User: A tryptophan sits on a helix of the endoribonuclease YoeB, close to an exposed strand edge. I want to understand how a 94-residue minibinder fits this site.
The target sequence is: MRLVFENQGWEDYTSWLKNDRKMLVRINKLIEDVLRDPFTGIGKPEPLKFHLPGAWSRRIDDEHRLVYLVTDEEIIVLAARYHY
The starting binder is: DEEDEGYRAFLLRFADDEELLERFIRILEHINDRVEELNFEVERVVIYVEEDGDGIRFRIVIYAETENGGRVTVIVIDPYDDDDLRFYIRDRRR

Advisor: That is the target's Trp10. The binder meets the site with two helices and a strand. All structures and binding outcomes here are computational estimates, and none has been measured. Each variant is compared with the template, the best design so far.

User: What does Tyr7Ile do in the binder's first helix?

Advisor: Predicted binding is greatly improved, and this variant becomes the template. Tyr7 lies against the target's Met1 and Leu35, whereas Ile7 rests on Leu3. The binder's Asn32 also gains hydrogen bonds to the target's Trp10 and Thr14. The smaller, branched side chain may suit this hydrophobic patch better and let the whole binder settle differently.

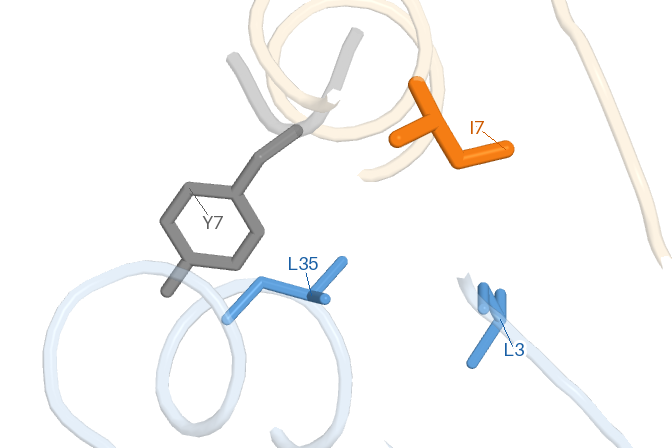
Tyr7Ile, with the old binder overlaid on the new pose, shows the old side chain in gray, the new in orange, and target residues Leu3 and Leu35 in blue. Throughout, dashed lines are the polar contacts of just the one model drawn; the text counts only contacts that most of the models share.

User: And Glu22Leu, in the second helix?

Advisor: Predicted binding is essentially unchanged, so Glu22 stays. Its salt bridge with the target's Arg21 gives way to a glancing leucine contact, suggesting that this charge pair contributes little.

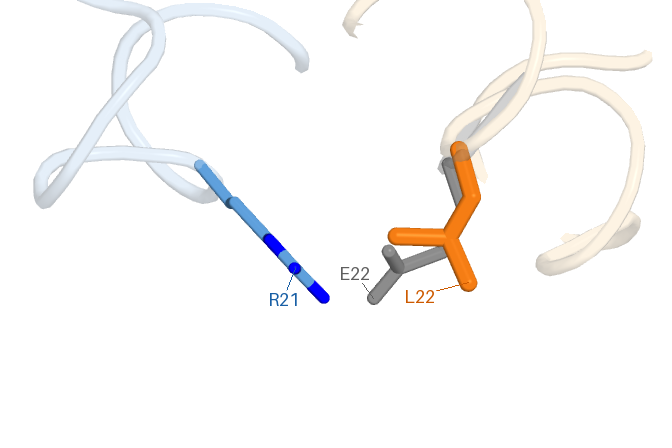
Glu22Leu is shown beside the target's Arg21.

User: What about Val49Pro, in the binder's first strand?

Advisor: The predicted effect is negative, and the mutation is dropped. Neither residue keeps steady contact with the target, but the binder's nearby Ile47 loses its backbone hydrogen bond to the target's Leu3. Proline restricts backbone geometry and probably distorts the paired strand.

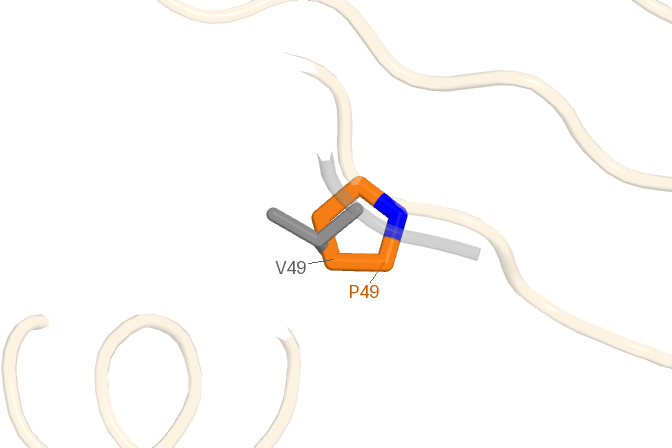
Val49Pro is shown with no target residue near enough to draw.

User: How does Ile25Phe fare in the second helix?

Advisor: The modelled interaction is about as strong as before, and the template keeps Ile25. Both side chains nestle against the target's Leu17, Arg21 and Leu24. The binder's Glu29 trades its contact with Leu17 for a salt bridge to Arg21. There seems to be room for a ring, but no reward for it.

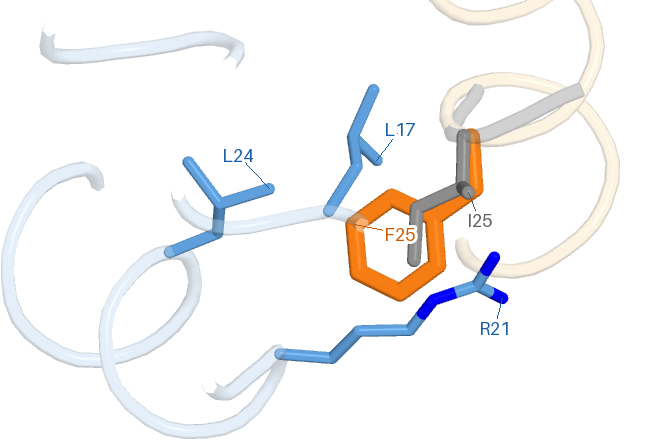
Ile25Phe is shown with the target's Leu17, Arg21 and Leu24.

User: What happens with Glu43Pro in the strand?

Advisor: This variant is predicted to bind far more weakly and is discarded. Glu43 forms a backbone hydrogen bond with the target's Asn7, while proline only brushes Phe5, Glu6 and Asn7. The binder's Val42 also loses its hydrogen bond to Asn7 and its packing against Trp10. Proline has no amide hydrogen to donate, which likely helps unzip this end of the pairing.

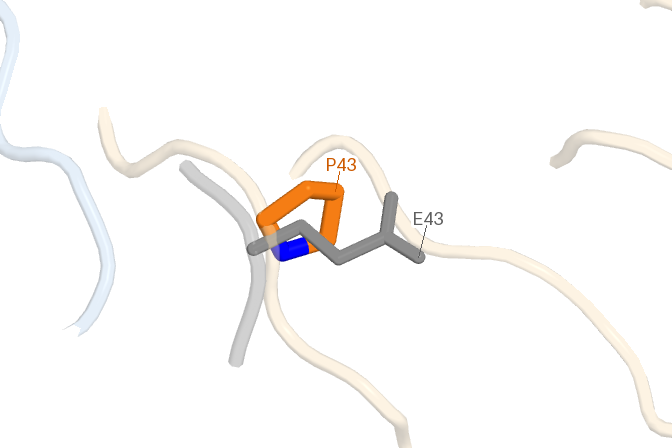
Glu43Pro appears with no target residue within drawing range.

User: And Val45Met, further along?

Advisor: Predicted binding is reduced, so Val45 remains. Both residues pair through the backbone with the target's Phe5 and touch Trp10, so the contacts do not explain the loss. Compact, beta-branched valine may suit this strand position better than long, flexible methionine.

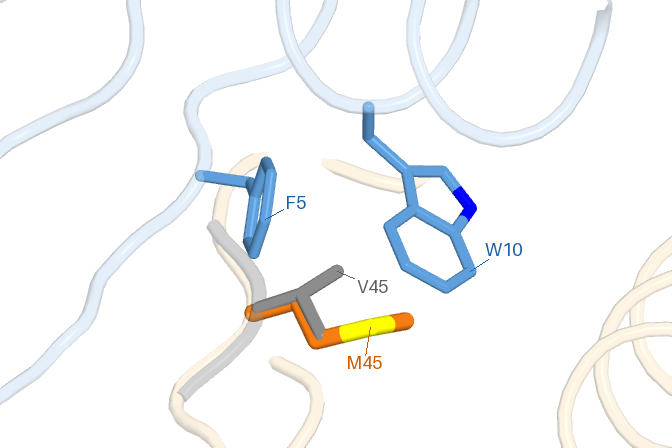
Val45Met is shown against the target's Phe5 and Trp10.

User: Does Glu41Asp, early in the strand, make a difference?

Advisor: The predicted effect is neutral, and it is not adopted. In the current template Glu41 only grazes the target's Asn7, as does the shorter aspartate. The binder's Val42 slips off Trp10 at no evident cost.

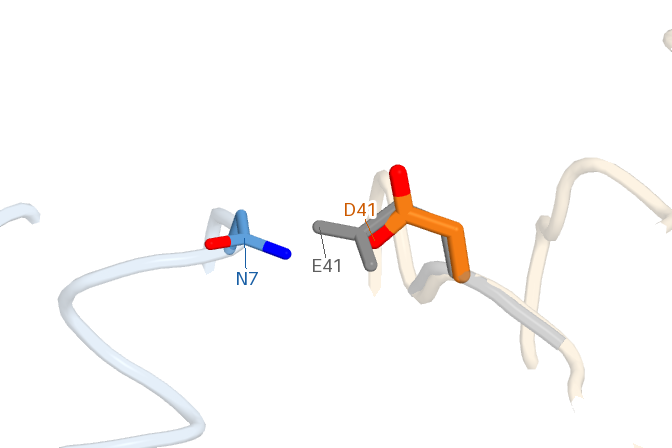
Glu41Asp is shown near the target's Asn7.

User: What about Leu12Asn in the first helix?

Advisor: Predicted binding stays about level, leaving the template as it is. Leu12 leans on the target's Glu32, and asparagine keeps that contact while adding a hydrogen bond. The new bond may merely replace bonds to water.

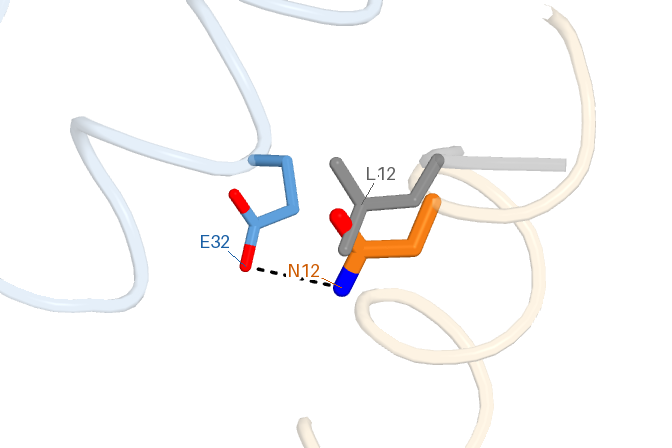
Leu12Asn is shown with the target's Glu32.

User: And Leu11Gln, next door?

Advisor: The modelled interaction gets much weaker, so Leu11 is retained. Leucine fits against the target's Asn28, Ile31 and Glu32, whereas glutamine hardly reaches Glu32. Along the same binder helix, Asp4, Ile7 and Arg8 lose their packing on the target's Met1, Leu3 and Glu32, respectively. New contacts, from the binder's Phe14 to Glu32, Leu21 to Asn28 and Ile31 to Trp10, do not compensate. A polar amide apparently cannot anchor the helix here, and the binder shifts.

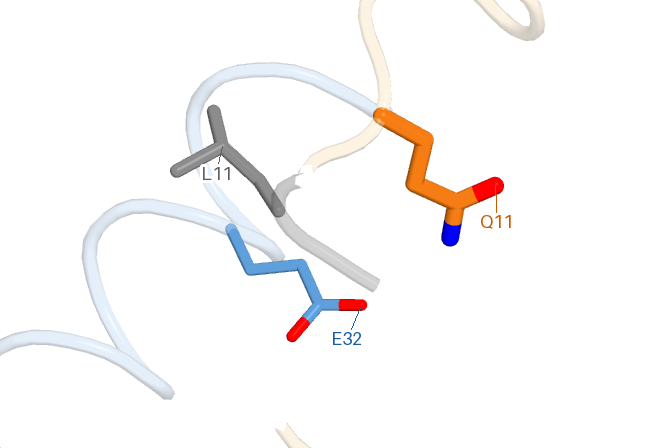
Leu11Gln is shown with the target's Glu32, the old binder superimposed on the new pose.

User: Back on the strand, what does Val46Arg do?

Advisor: It is predicted to bind more weakly and is set aside. Arginine keeps valine's contact with the target's Val4 and adds a salt bridge to Glu74, while the binder's Arg44 gains one to Glu6. However, the binder's Ile47 loses its backbone bond to Leu3, Tyr48 leaves Arg2, and Glu29 leaves Leu17. The disturbed strand pairing seems to outweigh the added charge pairs.

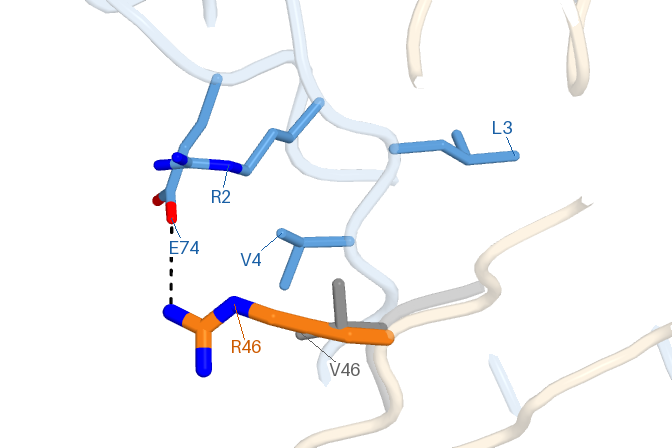
Val46Arg is shown among the target's Arg2, Leu3, Val4 and Glu74.

User: How about Glu43Leu?

Advisor: Predicted binding is effectively unchanged, and Glu43 stays. Leucine preserves the backbone hydrogen bond with the target's Asn7. Together with the proline variant, this suggests that position 43 matters for its backbone rather than its charge.

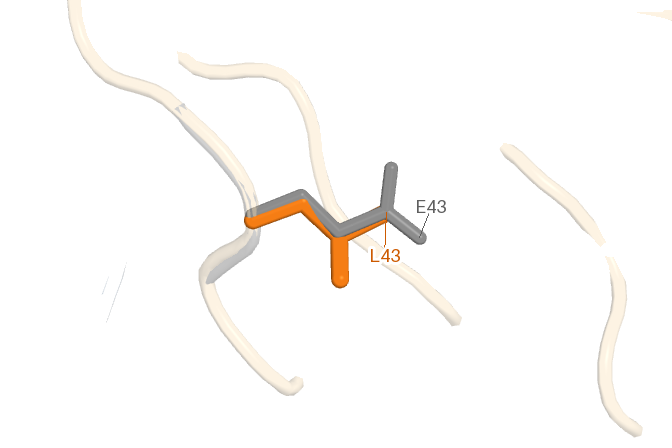
Glu43Leu is pictured without target residues, since none lies close enough.

User: And Tyr48Phe, on the same strand?

Advisor: The predicted effect is negligible, so the template keeps tyrosine. Either ring lies against the target's Arg2, which implies that the hydroxyl is dispensable.

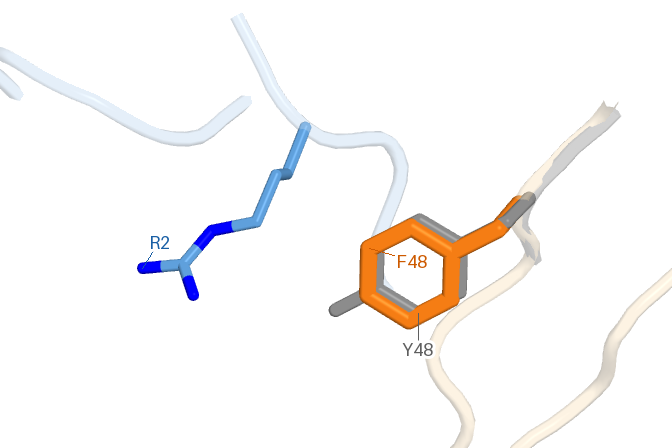
Tyr48Phe is shown beside the target's Arg2.

User: What does Leu12Tyr do in the first helix?

Advisor: The modelled interaction holds roughly steady, and Leu12 remains. Tyrosine only skims the target's Glu32, where leucine sits against it. With asparagine also tolerated, this looks like a permissive position at the rim of the interface.

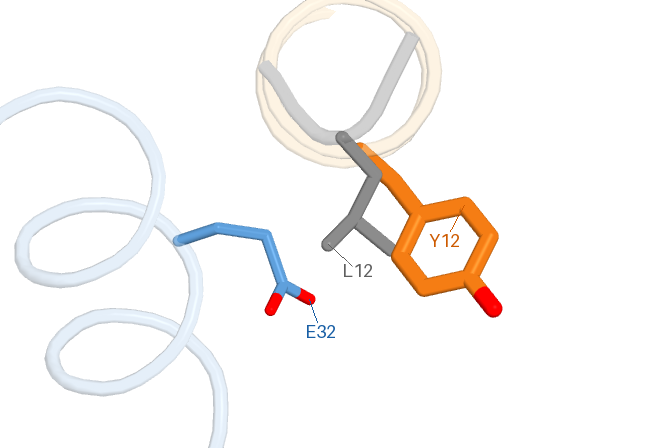
Leu12Tyr is shown near the target's Glu32.

User: What about Leu21Ala in the second helix?

Advisor: The predicted effect is positive, and this variant becomes the template. Leu21 makes only faint contact with the target's Arg21, Leu24 and Val25, and alanine just brushes Arg21. Meanwhile, the binder's Phe14 gains packing against Arg21, and its Ala15 against Val25. Removing bulk probably lets the first helix approach the target more closely.

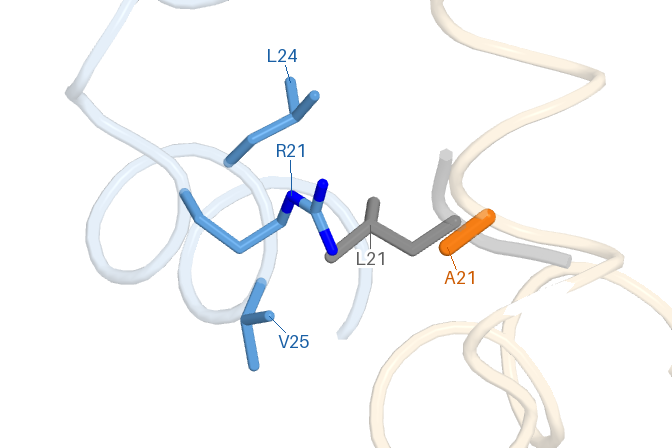
Leu21Ala is shown with the target's Arg21, Leu24 and Val25.

User: And Asn32Leu, further along that helix?

Advisor: Predicted binding is about the same, so Asn32 is kept. Asparagine hydrogen-bonds to the target's Trp10 and Thr14, while leucine simply packs against both, and the binder's Glu29 loses touch with Leu17. Nonpolar contact seems able to substitute for those hydrogen bonds.

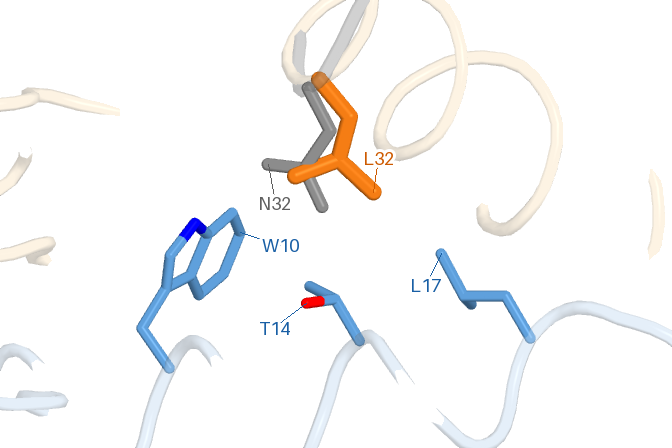
Asn32Leu is shown with the target's Trp10, Thr14 and Leu17.

User: What happens with Glu3Lys, near the binder's N-terminus?

Advisor: The predicted effect is neutral, and the template stands. Glu3 scarcely meets the target's Met1, and lysine makes no lasting contact, so the charge here probably matters little.

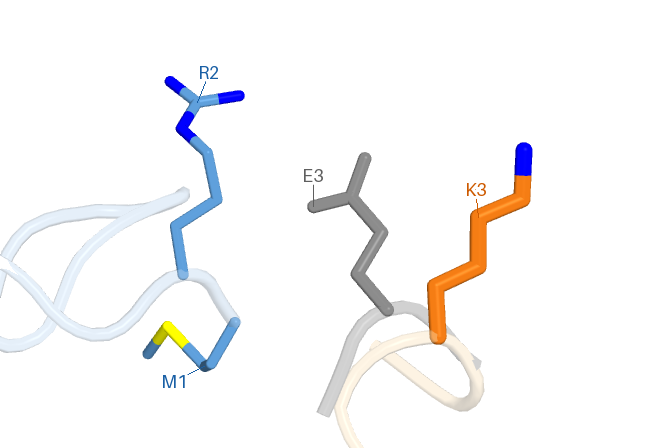
Glu3Lys is shown near the target's Met1 and Arg2.

User: Which design comes out best overall?

Advisor: The one carrying Tyr7Ile + Leu21Ala, which is predicted to bind far more tightly than the starting binder and has a confidently modelled interface.
Its sequence is: DEEDEGIRAFLLRFADDEELAERFIRILEHINDRVEELNFEVERVVIYVEEDGDGIRFRIVIYAETENGGRVTVIVIDPYDDDDLRFYIRDRRR

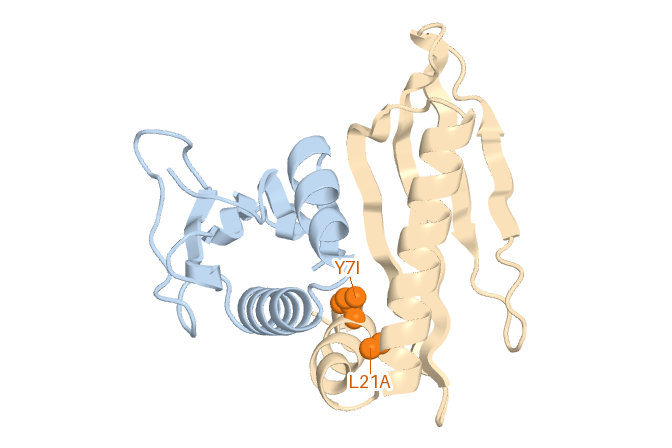
The whole final complex shows the target in pale blue, the binder in pale orange, and the side chains changed by Tyr7Ile + Leu21Ala as orange spheres.

User: So what does this target want from a binder?

Advisor: The predictions favor hydrophobic anchors on the binder's first helix: isoleucine rather than tyrosine at position 7, facing the target's Leu3 and Leu35, and leucine at 11, facing Asn28, Ile31 and Glu32. A small residue at binder position 21 appears to help that helix close in. On the second helix, Ile25 and Leu28 cover the target's Leu17 and its surroundings, though Leu28 is untested. Phenylalanine also fits at 25, and either asparagine or leucine at 32 can meet Trp10.

They also favor an intact binder strand from Val42 to Ile47, bonded through its backbone to the target's Asn7, Phe5 and Leu3, with compact valines at 45 and 46. Binder positions 3, 12, 22, 41 and 48 tolerate the substitutions tried, and added salt bridges bring no net predicted gain. The changes to avoid, by these predictions, are proline in or beside the paired strand, long side chains at 45 or 46, and a polar residue at 11.